Interface mutations in a minibinder directed at a phage protein

The target is a phage protein, or possibly one domain of it. Its binding site combines a largely hydrophobic helical patch with neighbouring strand and loop residues.

Target sequence: MRIKKMLSQHRRDFQAIYQCEHCEFEEKSSGYDDSFFHKNVIPKMVCKSCGLSAAQDYTPRETKYDDSVTI

The starting design is a helical minibinder of 93 residues: SKAAQRLLNAFFKFVKVFRRINRGFQLKLERMLKEGYSKKELEKLYKEFQKDMLKIKEMAAQASAKELAIIIKKMERMGRRFMRKLEEIKASQ

Co-folded model of the target and the binder:
């Protein structure tokens, strides 16, 4: 699963459409906009349709605010 | 799989607790800066907090679901310790 479209964000809390890169299944889910979530959590998300996680070519999305920024 | 979903759920819980502790410490530290407590001491403590929170994230990146539960409890204890350190600065000034 990868972020297809950011729907909303309040501070670091966001809602997004996630899309499976293998079967194109889409799901709305929450997230947290820090480097840990983008690097470690998103690639572990399992597609409910095909059961696969992120491909080896997964590249973490950049954060809106650097991890050190207080918001 | 059930195991993969348990691991994912544990990661979402870790992020939730991390967010709560990080925000709670930052808010109290910011209030103390506005109230005129020592900027030098508060910035030193903030650097220590950031260093320890980074170590927690590094442990969590490779953790199992069971290990994440332990790491979350360790992070909660660390969060309480840093809140007490803020109170110590307040009491000393």

Binder helix 1 lies across target Y32, F36, F37, V41, K44 and M45, and helix 2 also meets target F36. Salt bridges join binder R19 to target D13 and binder K57 to target D34. All structures and effects reported here come from computational prediction of the interface, not from measurement. Each variant is compared with its parent, the best design so far, and residues belong to the binder unless labelled as the target's.

1. Engineered into the starting design, F11H and K57M greatly loosen predicted binding. In the parent, F11 on helix 1 rests against target F36, V41 and K44, while K57 on helix 2 pairs with target D34. Histidine is more polar than phenylalanine and methionine has no charge, so either loss could matter, but the variant cannot be placed reliably on the target.

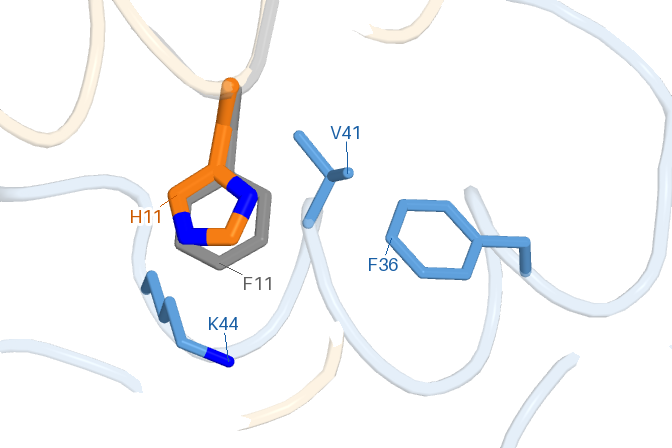
F11H laid onto the parent's pose beside target F36, V41 and K44, with the old side chain gray, the new one orange and target residues blue. The close-ups each come from a single predicted structure, whose polar contacts are dashed; the description keeps to bonds found in a majority of the models.

2. The V15F and R23E variant is predicted to be a far worse binder. On the parent's helix 1, V15 sits among target Y32, F36 and F37, and R23 lies near the like-charged target R11. No dependable pose emerges, but phenylalanine may overfill the aromatic cluster, outweighing any relief of charge repulsion.

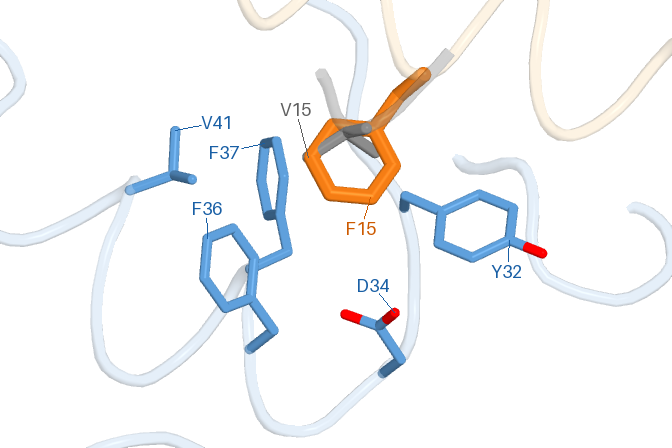
V15F with target Y32, D34, F36, F37 and V41.

3. For F12L with V15Y, the prediction is that binding is down. Leucine offers less surface than F12, which covers target F37 and V41 from helix 1, and tyrosine again puts a large ring at position 15. Both explanations are tentative because the bound arrangement is uncertain.

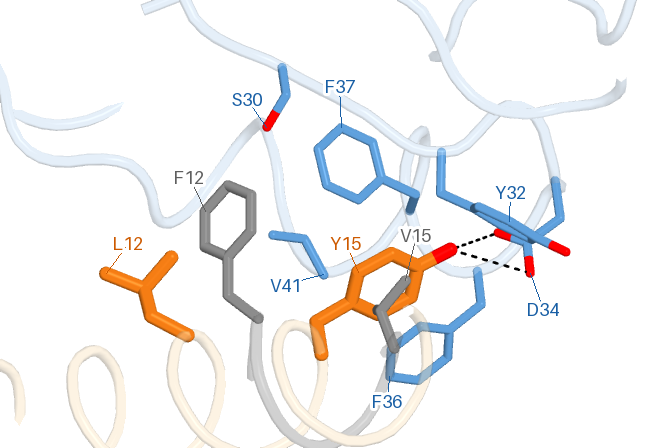
V15Y and F12L with target Y32, F36, F37 and V41.

4. R23P and K57T seem to diminish modelled affinity sharply. Proline removes a positive charge near target R11 but probably disrupts helix 1, while threonine cannot reproduce the salt bridge from K57 to target D34. The variant has no reliable pose, and the starting design remains the parent.

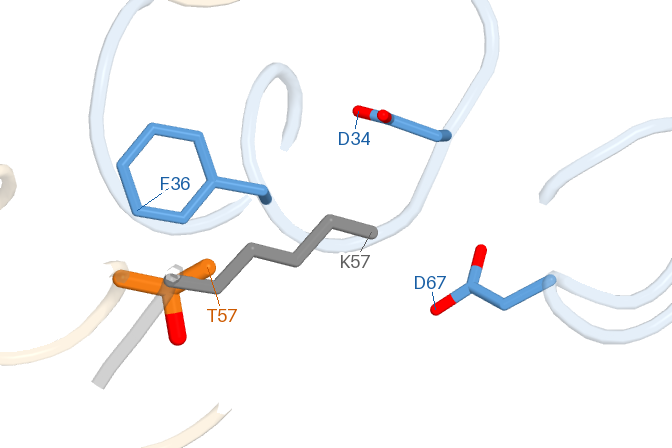
K57T with target D34, F36 and D67.

5. Swapping in F11L and F18H is expected to make a much stronger binder. L11 keeps the contacts with target F36, V41 and K44. Further along helix 1, F18 only grazes target D34, whereas H18 grazes target Y32 as well, and elsewhere A61 gains a backbone hydrogen bond to target K44. Leucine may fit the patch more easily, or histidine may suit its polar edge. Both mutations are carried forward.

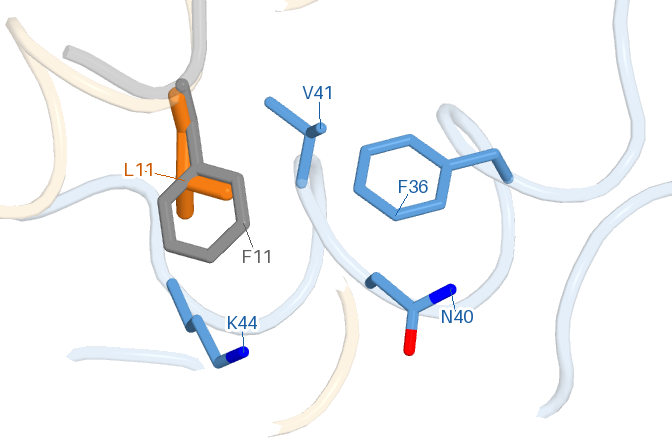
F11L with target F36, N40, V41 and K44.

6. The R19I and Q50N variant is computed to bind far less tightly than the parent. I19 on helix 1 still touches target Y32 but forfeits the salt bridge to target D13. On helix 2, N50 loses a marginal contact with target S68, and the A61 hydrogen bond disappears. The missing charge pair is the likeliest cause.

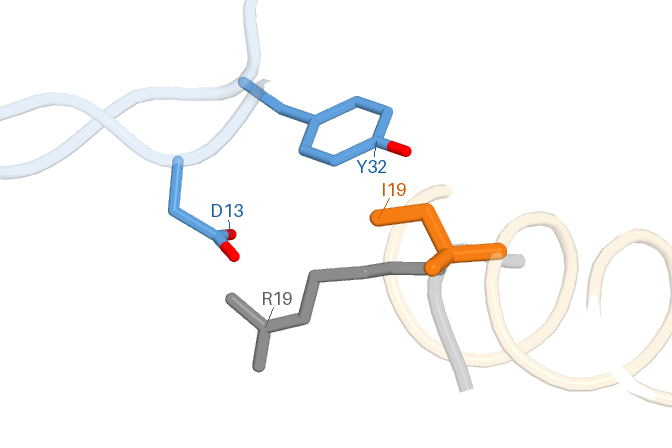
R19I with target D13 and Y32.

7. Introduced into the parent, L7E and R19L markedly loosen predicted binding. L7 on helix 1 only brushes target K44 in the parent, whereas R19 engages target D13 and Y32. Leucine, like isoleucine, cannot pair with aspartate, which suggests the same weakness, although the variant yields no trustworthy pose.

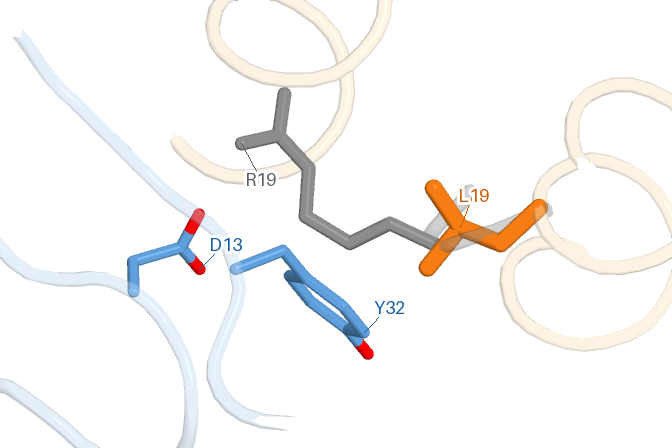
R19L with target D13 and Y32.

8. F12L and V15Y, now made in the parent carrying L11 and H18, give what is predicted to be a far worse binder. Again the complex cannot be modelled with confidence. Reduced coverage of target F37 and V41, or crowding against target Y32 and F36, remains a plausible explanation.

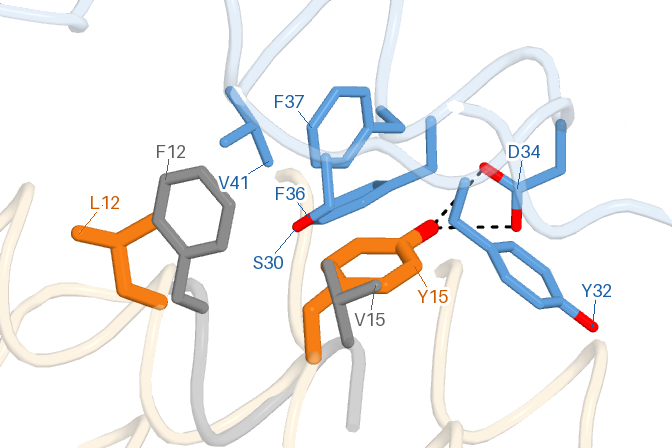
V15Y and F12L beside target Y32, F36, F37 and V41.

9. For Y46R with Q50N, both on helix 2, predicted binding is up. The hydrogen bond from Y46 to target T70 gives way to a glancing contact, N50 has no persistent partner, and K57 loses its salt bridge to target D34. These contacts do not explain the gain. Both mutations are kept, and the tolerance of Q50N here points to R19I as the harmful change in variant 6.

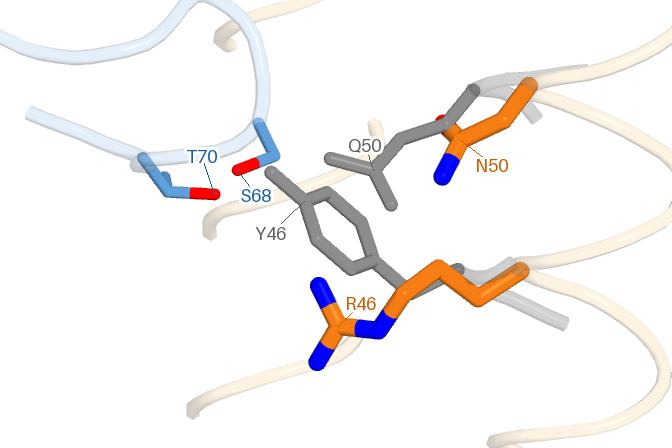
Y46R and Q50N with target S68 and T70.

10. A4L and A61E appear to diminish computed affinity. L4 on helix 1 makes fuller contact with target V46, while E61 on helix 2 forms a salt bridge with target K39 in place of the backbone hydrogen bond to target K44. Other contacts also appear, including a salt bridge from E30 to target R11, so added contacts alone do not guarantee a better prediction.

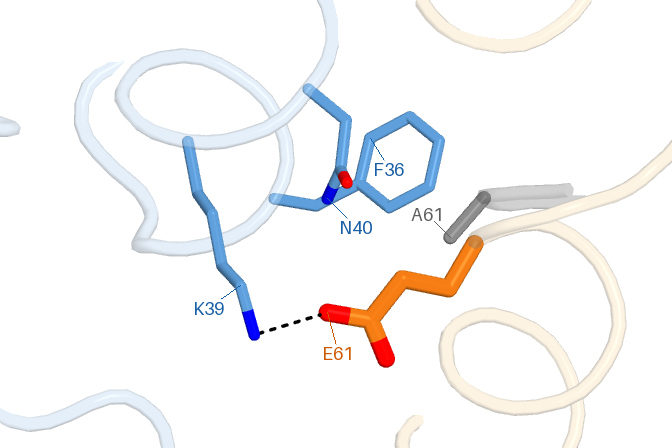
A61E with target F36, K39 and N40.

11. Substituting L11P and L27M is expected to leave a much weaker binder. P11 retains target F36 and K44 but loses target V41, and M27, further along helix 1, gives up leucine's contact with target T70. The binder shifts, moving F12 from target F37 towards target K44 and M45. Proline lacks the backbone hydrogen-bond donor a helix needs and may distort the main binding surface.

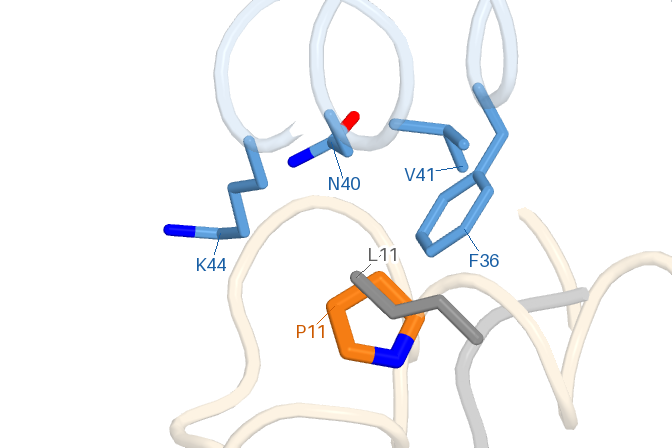
L11P with target F36, N40, V41 and K44.

12. The N22V and Q26R variant is predicted to bind more tightly than the parent. On helix 1, N22 has no regular target partner, whereas V22 lightly touches target Y32 and I71. R26 keeps glutamine's contact with target T70 and adds target R11 and I71. H18, R46 and N50 also settle against target Y32, T70 and S68, respectively. Broader packing around the target's C-terminal loop may outweigh the repulsion between R26 and target R11. Both mutations are retained.

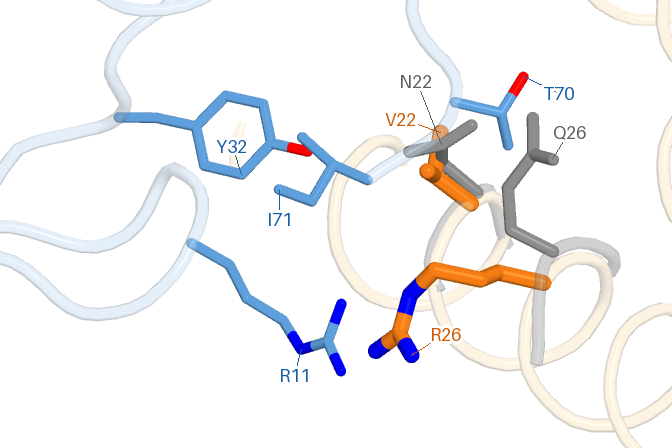
Q26R and N22V with target R11, Y32, T70 and I71, the parent laid onto the new pose.

13. Built into the parent, L8Y and A69K roughly preserve predicted binding. L8 on helix 1 contacts target M45 and V46, whereas Y8 contacts target V41, K44 and M45. Target V41 also exchanges F12 for L11 as a partner, suggesting that packing is merely redistributed. Position 69 on helix 3 stays clear of the interface. Neither mutation is adopted.

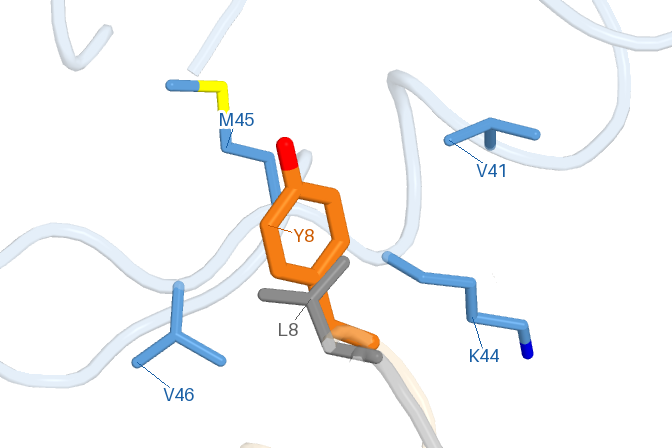
L8Y with target V41, K44, M45 and V46.

14. With L11I and E30D, the design is modelled as a far worse binder. I11 touches target V41 in addition to target F36 and K44, and position 30 on helix 1 still only skims target R11. However, L8 loses target M45, and R46 loses its hydrogen bond and packing with target T70. Isoleucine, which branches close to the backbone, may reseat the helix, but the shorter aspartate could also contribute.

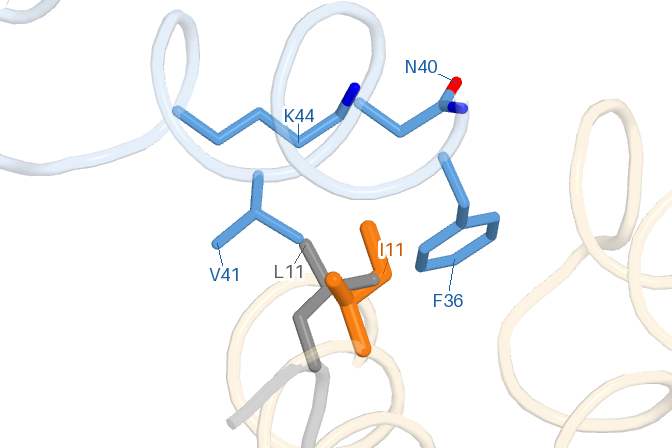
L11I with target F36, N40, V41 and K44.

15. For F12A with E30D, computed binding is sharply down. Alanine no longer reaches target F37 and V41, D30 loses its faint contact with target R11, and the hydrogen bond from R46 to target T70 again disappears. Uncovering the hydrophobic patch is a likely cost, although E30D, shared with variant 14, cannot be excluded.

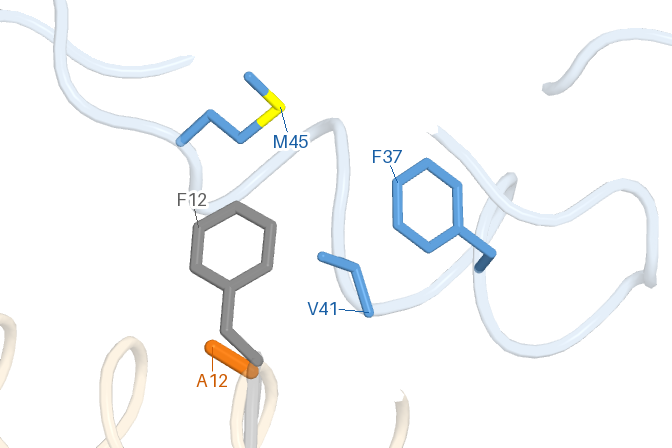
F12A with target F37, V41 and M45.

16. R19Y and R46T seem to diminish predicted affinity greatly. Y19 lies against target R12 and Y32 but cannot form the salt bridge to target D13. The short T46 loses arginine's hydrogen bonds to target T70 and the backbone of target S68, and H18 and N50 lose their packing too. The removal of either arginine could explain the decline.

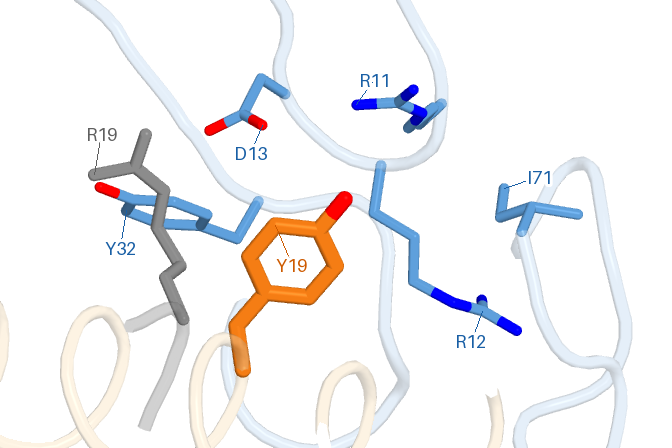
R19Y with target R11, R12, D13, Y32 and I71.

The best design overall is variant 12, which carries F11L, F18H, N22V, Q26R, Y46R and Q50N. Its interface is modelled confidently, and it is predicted to bind far better than the starting design.

Final sequence: SKAAQRLLNALFKFVKVHRRIVRGFRLKLERMLKEGYSKKELEKLRKEFNKDMLKIKEMAAQASAKELAIIIKKMERMGRRFMRKLEEIKASQ

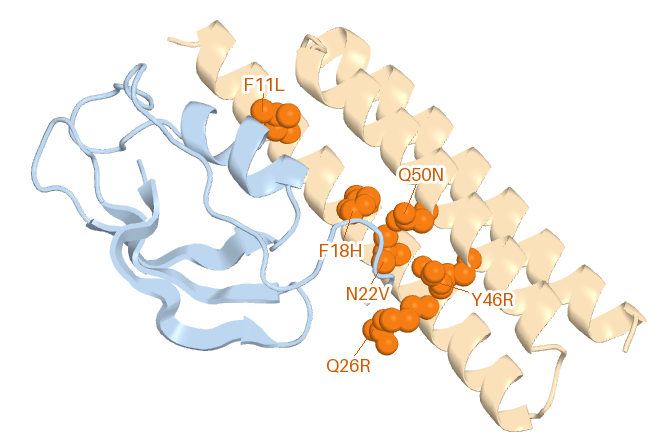
The final complex, with the target pale blue, the binder pale orange and side chains that differ from the start as orange spheres.

The predictions favor a hydrophobic face on helix 1 that fits the patch around target F36, F37 and V41, with leucine at 11, phenylalanine at 12 and a compact valine at 15. L7, F14 and A60 add packing, and position 8 appears to accept leucine or tyrosine. Around this core, the predictions favor arginine at 19 to pair with target D13, and long arginines at 26 and 46 to reach the target's C-terminal loop. H18, V22 and N50 line the rim, and K57 pairs with target D34 in the best design. Because all mutations come in pairs, these individual preferences remain inferences. The changes to avoid, on this evidence, are proline within helix 1, aromatic rings at 15, smaller residues at 12, uncharged residues at 19 and, less certainly, histidine or isoleucine at 11, aspartate at 30 and loss of the lysine at 57.